# Antibody substitutions against an ArsR family regulator

The target is a DNA-binding transcriptional regulator of the ArsR family, from Actinomycetes. Its site comprises helix ends, strands and connecting loops.

Target sequence: MTHVADLHTVLAALAEPVRLEMTRRLFVTGEAVGCAALYDTVTKATASHHFKILREAGIVERHALGQGAAYTLRFEEVEAAYPGLLAAVLNAAPTR

Starting antibody Fv: VH: EVQLVESGGVLVKPGGSLKLSCAASGFTFSRYNMSWVRQTPEKRLEWVATISLYVNETYYTDDVKGRFTVSRDNARNNLFLQMSHLRSEDTGIYYCSRTDPLRQKGFWGRGTTLTVSS VL: DIQMTQSPTSLSVSVGETVTITCRISENSDGLLAWYQQKEGKSPQLLVYASDRLHDGVPSRFSGSGSGTQYSLKINSLQSEDFGNYYCQHSSFNLHTFGGGTKVEIK

In silico complex, binder last:
Amino acid sequence: MTHVADLHTVLAALAEPVRLEMTRRLFVTGEAVGCAALYDTVTKATASHHFKILREAGIVERHALGQGAAYTLRFEEVEAAYPGLLAAVLNAAPTR
Amino acid sequence: EVQLVESGGVLVKPGGSLKLSCAASGFTFSRYNMSWVRQTPEKRLEWVATISLYVNETYYTDDVKGRFTVSRDNARNNLFLQMSHLRSEDTGIYYCSRTDPLRQKGFWGRGTTLTVSS
Amino acid sequence: DIQMTQSPTSLSVSVGETVTITCRISENSDGLLAWYQQKEGKSPQLLVYASDRLHDGVPSRFSGSGSGTQYSLKINSLQSEDFGNYYCQHSSFNLHTFGGGTKVEIK
């Protein structure tokens, strides 16, 4: 079980525009999203780096699915650690 | 026990409008994405619409966009599908389904039948 | 555009036979694929999710497999209650697609 990181780490994980958009996509869909559908212009290697940061912060969970992977938002866990934080950040995130 | 009960399916003429309802019980309704799936007379299953749990974002299959609107009332545990400009190809059994986090549909209602015919 | 091809369209088989149903997807998938069974007059019921995970209560004679563009449902030693229609479902970001279905009927 991955703990939700301390507040500084969670905020730092969400501050980067690519990670904010990855997390926002998980938030708006409410379902697992495959890795390739969570980024647009960065390389696969760069996307993997960002996923690692989000995963280690405890914000997302990775699901290995054969040779692929999908992510879910650990909303309930982050909400339990920091009530109101994740929804406030993600509702304020630009939709562009 | 999870229960999903659809209602409102009737015979409607082409161009008509109709609102389907789904009453949910046995789970915390607001914690799940909810979907409408229809089955054609030829037994094909077609996803119609999904409404997300956190922000009520809505997603539709292409051929119903602009004609159908999915909505939910979390206080009353109800899912809705507002349909307009109905066509004969909209005929089918409409199922309400709870969508679990890995996008599987583990729970389905019994369905309500819509017939669009002159 | 995600296109799915489910094959075969129908099967005539005897109890005790092994059945394989295949779903081909027009592009590489992330493995968010599910399989459903529908018996005559009933709603669809989940068998397998996430490509290879059995839903609770599904007998172990069912198994899912696959990756990339091709996924399969296997029924080992088919039982009389296994006759019916089978559907795969693939999901991408905001789209869900069902396969065309496979009718499994008694020979």

Every structure and outcome here is a model's prediction, not a measurement. Numbering is sequential along each chain. Each candidate is built on and compared with the template, the best design so far.

## Candidate 1: leucine in place of heavy-chain Arg103, isoleucine in place of light-chain Gly31

Would this candidate bind better or worse than the template?

Prediction: Far worse. In the template, Arg103 in CDR-H3 lies against target Glu31 and hydrogen-bonds to the target Ala32 backbone, while Gly31 in CDR-L1 grazes target Leu65. The candidate cannot be placed reliably, so contacts offer no explanation.

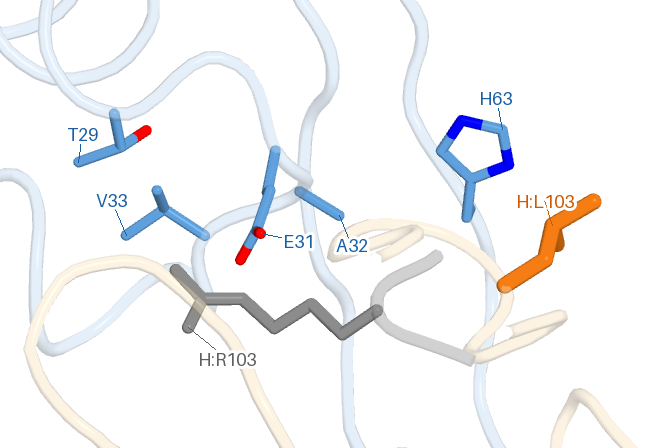
Leucine (new, orange) in place of heavy-chain Arg103 (old, gray), overlaid on the template's pose near target Glu31 and Ala32 (blue). In every panel, a dashed line is a polar contact in that particular model; the text goes by what most predictions agree on, which may be fewer bonds.

## Candidate 2: serine in place of heavy-chain Tyr54, tryptophan in place of light-chain Arg53

Does this pair damage the interface?

Prediction: Yes, binding likely suffers. Tyr54 in CDR-H2 covers target Phe27, Gly30, Leu73 and Phe75; serine reaches only Phe27, probably leaving a greasy patch exposed. In CDR-L2, tryptophan loses Arg53's hydrogen bond to the target Ala64 backbone.

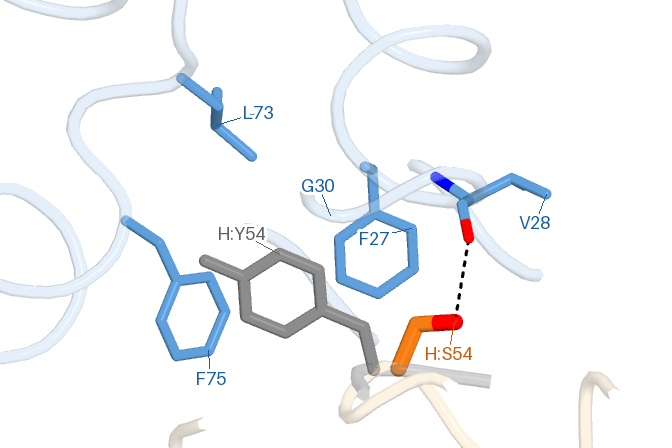
Serine in place of heavy-chain Tyr54, with target Phe27, Leu73 and Phe75.

## Candidate 3: leucine in place of both heavy-chain Asn33 and Tyr54

Is binding preserved?

Prediction: No, it is greatly reduced. Asn33 in CDR-H1 hydrogen-bonds to target Glu31 and the target Thr29 backbone, which leucine's side chain cannot do. The antibody repositions, and Leu54 meets target Phe27, Ala87 and Leu90, abandoning Leu73 and Phe75.

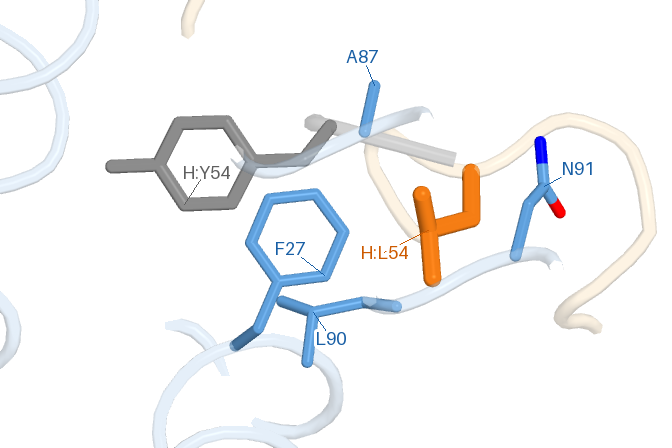
Leucine in place of heavy-chain Tyr54, with target Phe27, Ala87 and Leu90, the template overlaid on the new pose.

## Candidate 4: aspartate in place of heavy-chain Tyr54, isoleucine in place of heavy-chain Leu102

Is binding tightened or loosened?

Prediction: Much loosened, by the look of it. Leu102 in CDR-H3 originally rests against target His63. No dependable arrangement emerges, but aspartate's charge plausibly suits Tyr54's hydrophobic patch poorly.

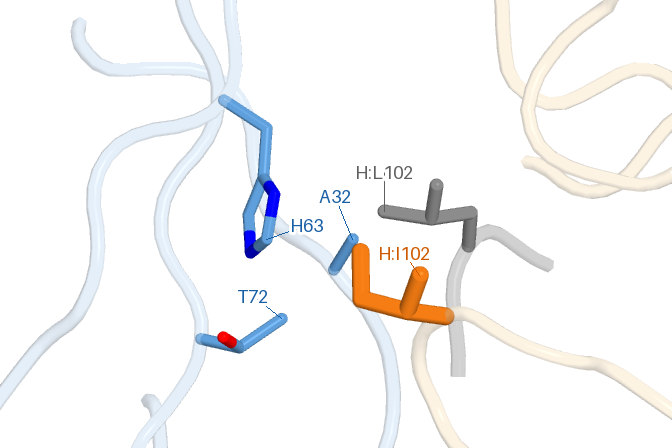
Isoleucine in place of heavy-chain Leu102, with target Ala32, His63 and Thr72.

## Candidate 5: threonine in place of heavy-chain Leu102, lysine in place of heavy-chain Arg103

Is this a stronger or weaker binder?

Prediction: Weaker. Threonine still meets target His63, though with less nonpolar surface. Lysine keeps the charge but loses arginine's hold on target Glu31 and Ala32. Either substitution could be responsible.

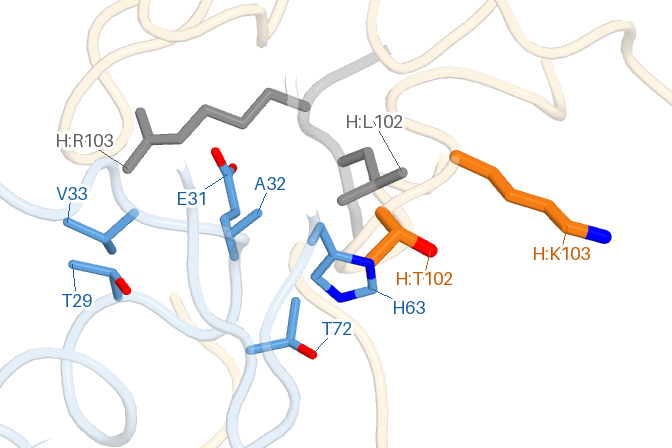
Threonine and lysine in place of heavy-chain Leu102 and Arg103, with target Glu31, Ala32 and His63.

## Candidate 6: aspartate in place of heavy-chain Asn33, alanine in place of light-chain Leu32

Would binding improve or drop?

Prediction: It drops sharply. Aspartate brings negative charge where Asn33 bonded to acidic target Glu31, and alanine removes the CDR-L1 bulk covering target Ala32 and Leu65. The antibody moves, leaving Asp33 near another like charge, target Glu16, and its alanine skimming target Thr41 and Thr43.

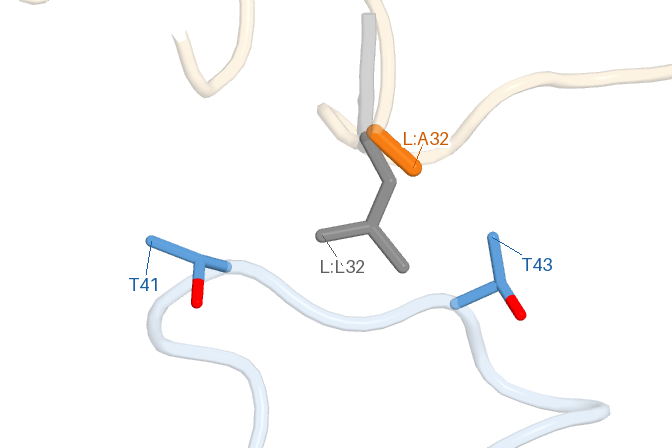
Alanine in place of light-chain Leu32, with target Thr41 and Thr43, the template overlaid on the new pose.

## Candidate 7: glutamine in place of heavy-chain Arg103, serine in place of light-chain Arg53

Do these substitutions harm the interface?

Prediction: No, binding likely holds. Neither new residue keeps a lasting contact, but heavy-chain Leu102 gains target Ala32 and light-chain Ala50 gains target Leu65, perhaps compensating. Neither arginine seems essential, so their loss alone is a doubtful explanation for earlier declines.

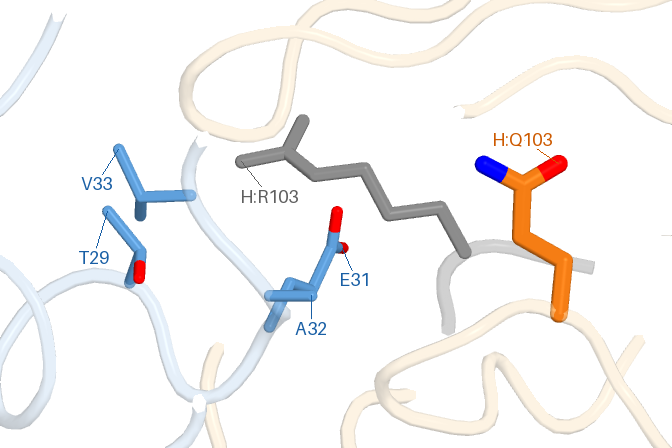
Glutamine in place of heavy-chain Arg103, with target Glu31 and Ala32.

## Candidate 8: glycine in place of heavy-chain Ser52, threonine in place of heavy-chain Leu53

Is binding retained?

Prediction: Yes, essentially. CDR-H2 gives up Ser52's hydrogen bond to the target Val28 backbone and Leu53's contact with target Gly30. Both appear dispensable, perhaps because neighbouring residues also hold this stretch.

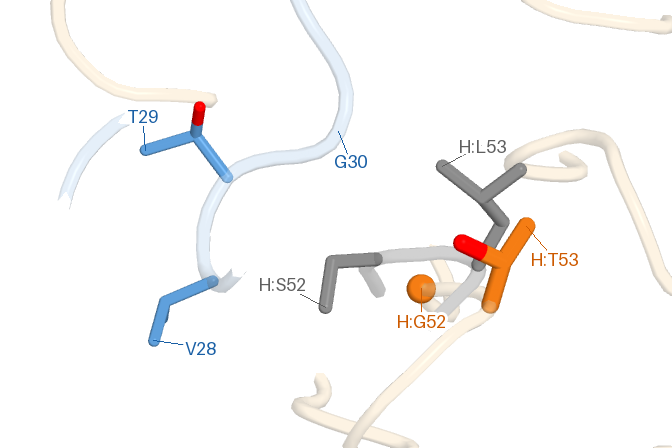
Glycine and threonine in place of heavy-chain Ser52 and Leu53, with target Val28 and Gly30.

## Candidate 9: arginine in place of heavy-chain Asn33, tryptophan in place of light-chain Ala50

Does the grip tighten or loosen?

Prediction: It seems to loosen greatly. Arginine bonds to the target Phe27 backbone instead of Thr29 and Glu31. In CDR-L2, tryptophan spreads across target Ala32, His63 and Leu65. Despite these contacts, the antibody is displaced, as with each earlier Asn33 substitution, suggesting that this small amide helps seat it.

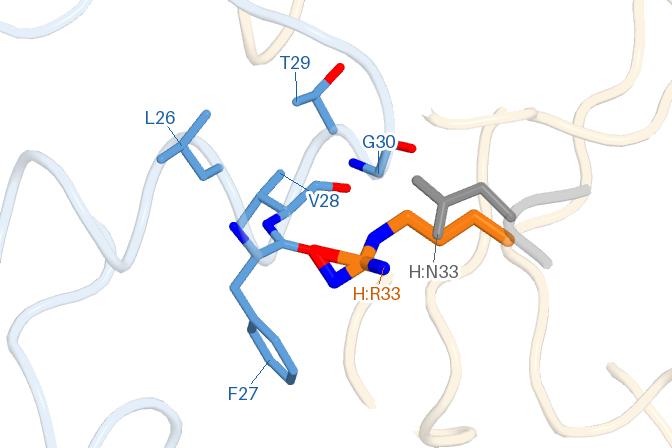
Arginine in place of heavy-chain Asn33, with target Phe27 and Gly30, the template overlaid on the new pose.

## Candidate 10: alanine in place of light-chain Ser29, glycine in place of light-chain Asn94

Does this candidate bind more strongly or more weakly?

Prediction: More strongly. Neither original residue engages the target consistently, nor does the alanine in CDR-L1. Gly94 in CDR-L3 forms a backbone hydrogen bond to target Glu31, possibly through glycine's flexibility. Light-chain Leu32 gains target Val33, while light-chain Phe93 leaves it and Thr29. Both substitutions join the template.

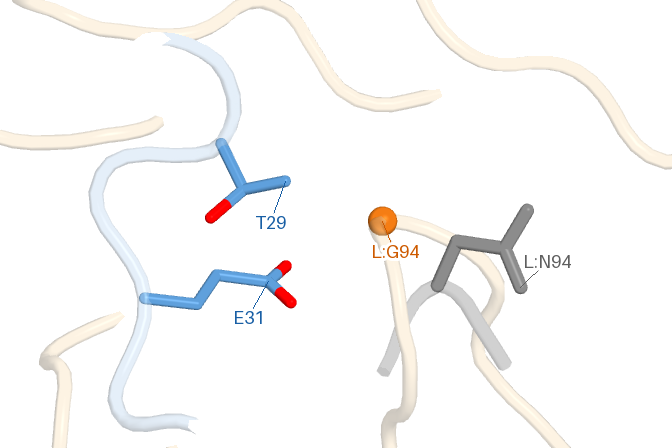
Glycine in place of light-chain Asn94, with target Thr29 and Glu31.

## Candidate 11: lysine in place of heavy-chain Tyr54, tyrosine in place of light-chain Phe93

Is this a better or worse binder than the template?

Prediction: Far worse. In CDR-L3, tyrosine keeps Phe93's contacts with target Arg25 and Ala37 and adds hydrogen bonds to both. Lysine, however, only brushes target Phe27 and Phe75. Losing the ring at heavy-chain position 54 may outweigh those gains.

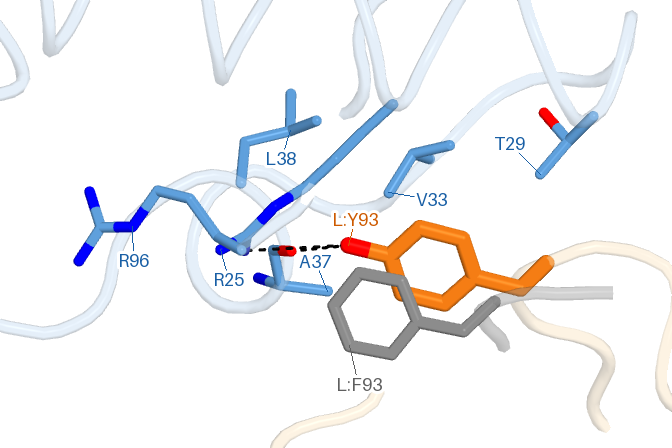
Tyrosine in place of light-chain Phe93, with target Arg25, Thr29 and Ala37.

## Candidate 12: leucine in place of both heavy-chain Tyr54 and light-chain Asp30

Does the interface suffer?

Prediction: Yes, likely severely. Leu54 retains only target Phe27, so hydrophobicity alone seems insufficient. Asp30 in CDR-L1 hydrogen-bonds to the backbone of target Cys35 and Ala36, at the start of a helix, where a carboxylate is typically well suited. Leucine forfeits those bonds.

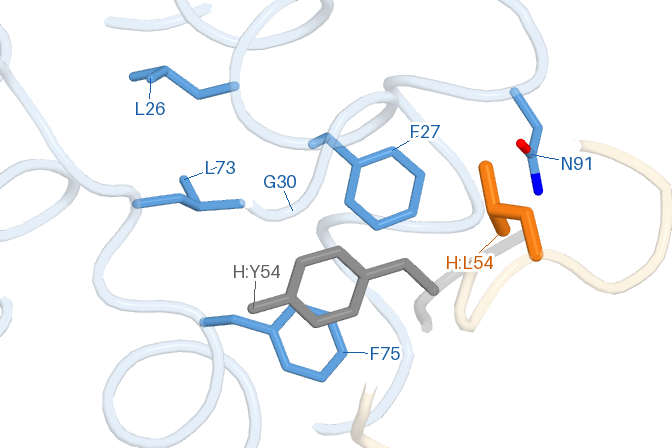
Leucine in place of heavy-chain Tyr54, with target Phe27, Leu73 and Phe75.

## Candidate 13: alanine in place of heavy-chain Tyr59, phenylalanine in place of light-chain Arg53

Does binding survive intact?

Prediction: No, it falls steeply. Alanine loses Tyr59's hydrogen bond from CDR-H2 to the target Val28 backbone and its contact with target Thr29. Phenylalanine trades the target Ala64 bond for a glancing touch on Leu65. Candidate 7 tolerates losing Arg53, which points toward Tyr59, though phenylalanine's bulk could also matter.

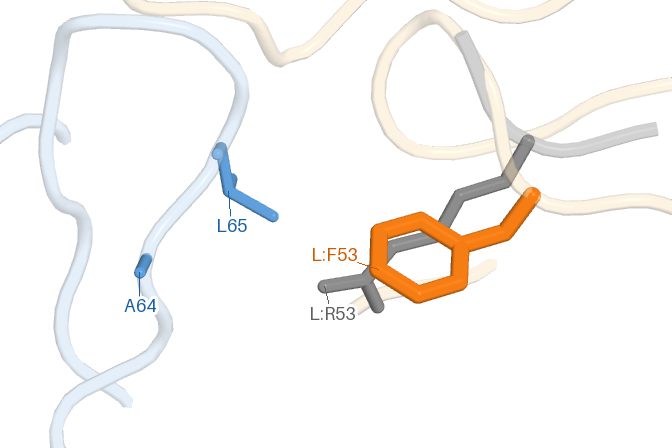
Phenylalanine in place of light-chain Arg53, with target Ala64 and Leu65.

## Candidate 14: phenylalanine in place of heavy-chain Val55, leucine in place of light-chain Asp30

Is the hold tighter or looser?

Prediction: Looser, apparently. Val55 in CDR-H2 nestles against target Phe27 and Val28; phenylalanine, perhaps too large, meets target Asn91 instead. Leu30 touches target Gly34 and Ala36 without aspartate's hydrogen bonds. The decline is smaller than in candidate 12, consistent with Tyr54 mattering.

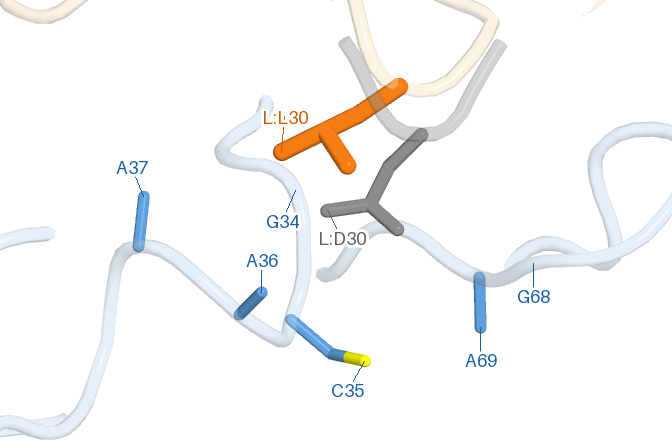
Leucine in place of light-chain Asp30, with target Gly34, Cys35 and Ala36.

## Candidate 15: threonine in place of heavy-chain Val55, leucine in place of light-chain Phe93

Is binding stronger or weaker?

Prediction: Stronger. Threonine, shaped like valine, keeps target Phe27 and Val28. Leucine retains target Arg25 and Ala37 and adds Val33, perhaps fitting more closely than a rigid ring. Heavy-chain Leu102 also reaches target Ala32. Both substitutions are carried forward, their separate contributions unknown.

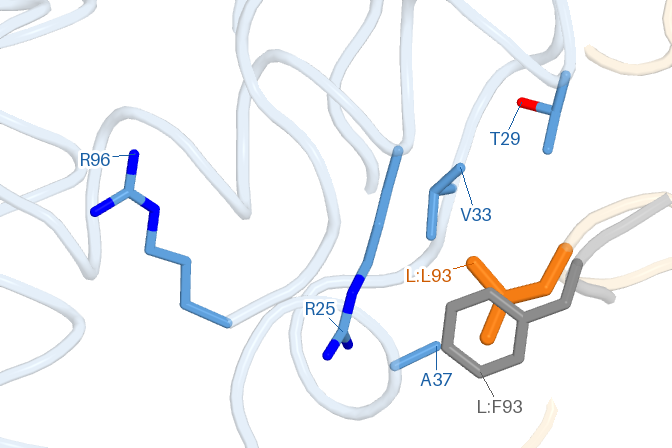
Leucine in place of light-chain Phe93, with target Arg25, Val33 and Ala37.

## Candidate 16: arginine in place of heavy-chain Leu53, glutamine in place of heavy-chain Thr99

How does this candidate's binding compare with the template's?

Prediction: It improves. Arginine stays against target Gly30 and adds a hydrogen bond to its backbone. In CDR-H3, glutamine bonds to target Glu31, which the shorter threonine does not engage. Heavy-chain Thr55 and light-chain Leu93 gain bonds to target Val28 and Glu31, respectively. Together these plausibly outweigh the losses, including heavy-chain Arg31's salt bridge with target Glu76. Both substitutions are kept.

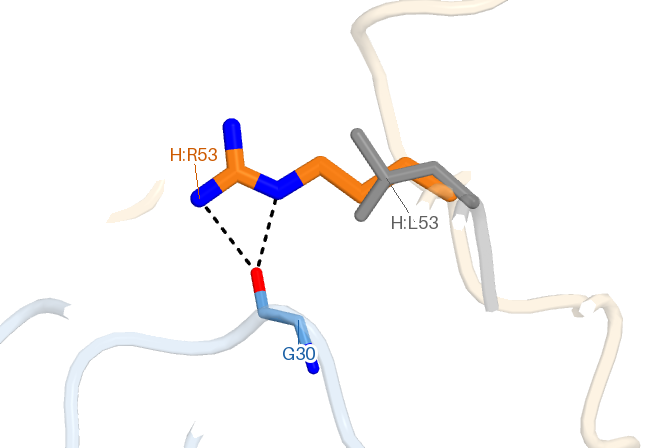
Arginine in place of heavy-chain Leu53, with target Gly30.

## The resulting design

Candidate 16 is the best overall, confidently modelled and predicted to bind far better than the starting antibody. It carries heavy-chain Arg53, Thr55 and Gln99 and light-chain Ala29, Leu93 and Gly94.

Final sequence: VH: EVQLVESGGVLVKPGGSLKLSCAASGFTFSRYNMSWVRQTPEKRLEWVATISRYTNETYYTDDVKGRFTVSRDNARNNLFLQMSHLRSEDTGIYYCSRQDPLRQKGFWGRGTTLTVSS VL: DIQMTQSPTSLSVSVGETVTITCRISENADGLLAWYQQKEGKSPQLLVYASDRLHDGVPSRFSGSGSGTQYSLKINSLQSEDFGNYYCQHSSLGLHTFGGGTKVEIK

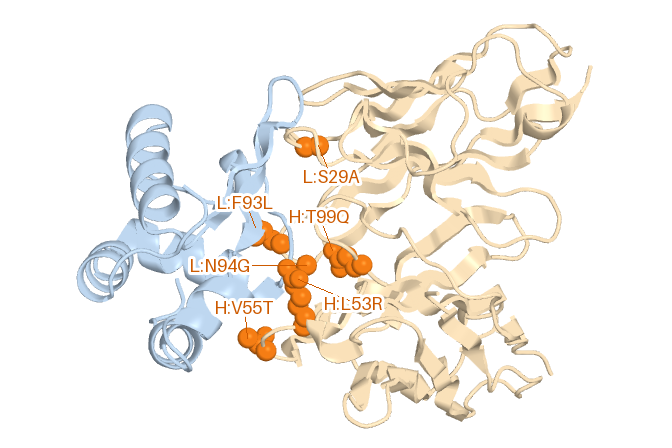
The final complex, target pale blue and antibody pale orange, with changed side chains as orange spheres.

## What this target wants

Because substitutions come in pairs, each position's role is an inference. The predictions favor surrounding target Val28 through Glu31 with hydrogen-bond partners: heavy-chain Asn33, Arg53, Thr55 and Tyr59 for its backbone, and heavy-chain Gln99 and light-chain Leu93, Gly94 and His96 for Glu31, the leucine and glycine bonding through their own backbones.

They also favor a broad aromatic, heavy-chain Tyr54, over target Phe27, Leu73 and Phe75; an acceptor, light-chain Asp30, at the helix beginning at target Cys35; and leucines at light-chain 32 and 93 around target Val33. Heavy-chain Ser52 and Arg103 and light-chain Arg53 look more negotiable, although some replacements for the arginines accompany declines.

The predictions argue against nonaromatic residues at heavy-chain 54, charged or greasy ones at heavy-chain 33, a large ring at heavy-chain 55, and stripping the hydrogen-bonding groups from heavy-chain Tyr59 or light-chain Asp30.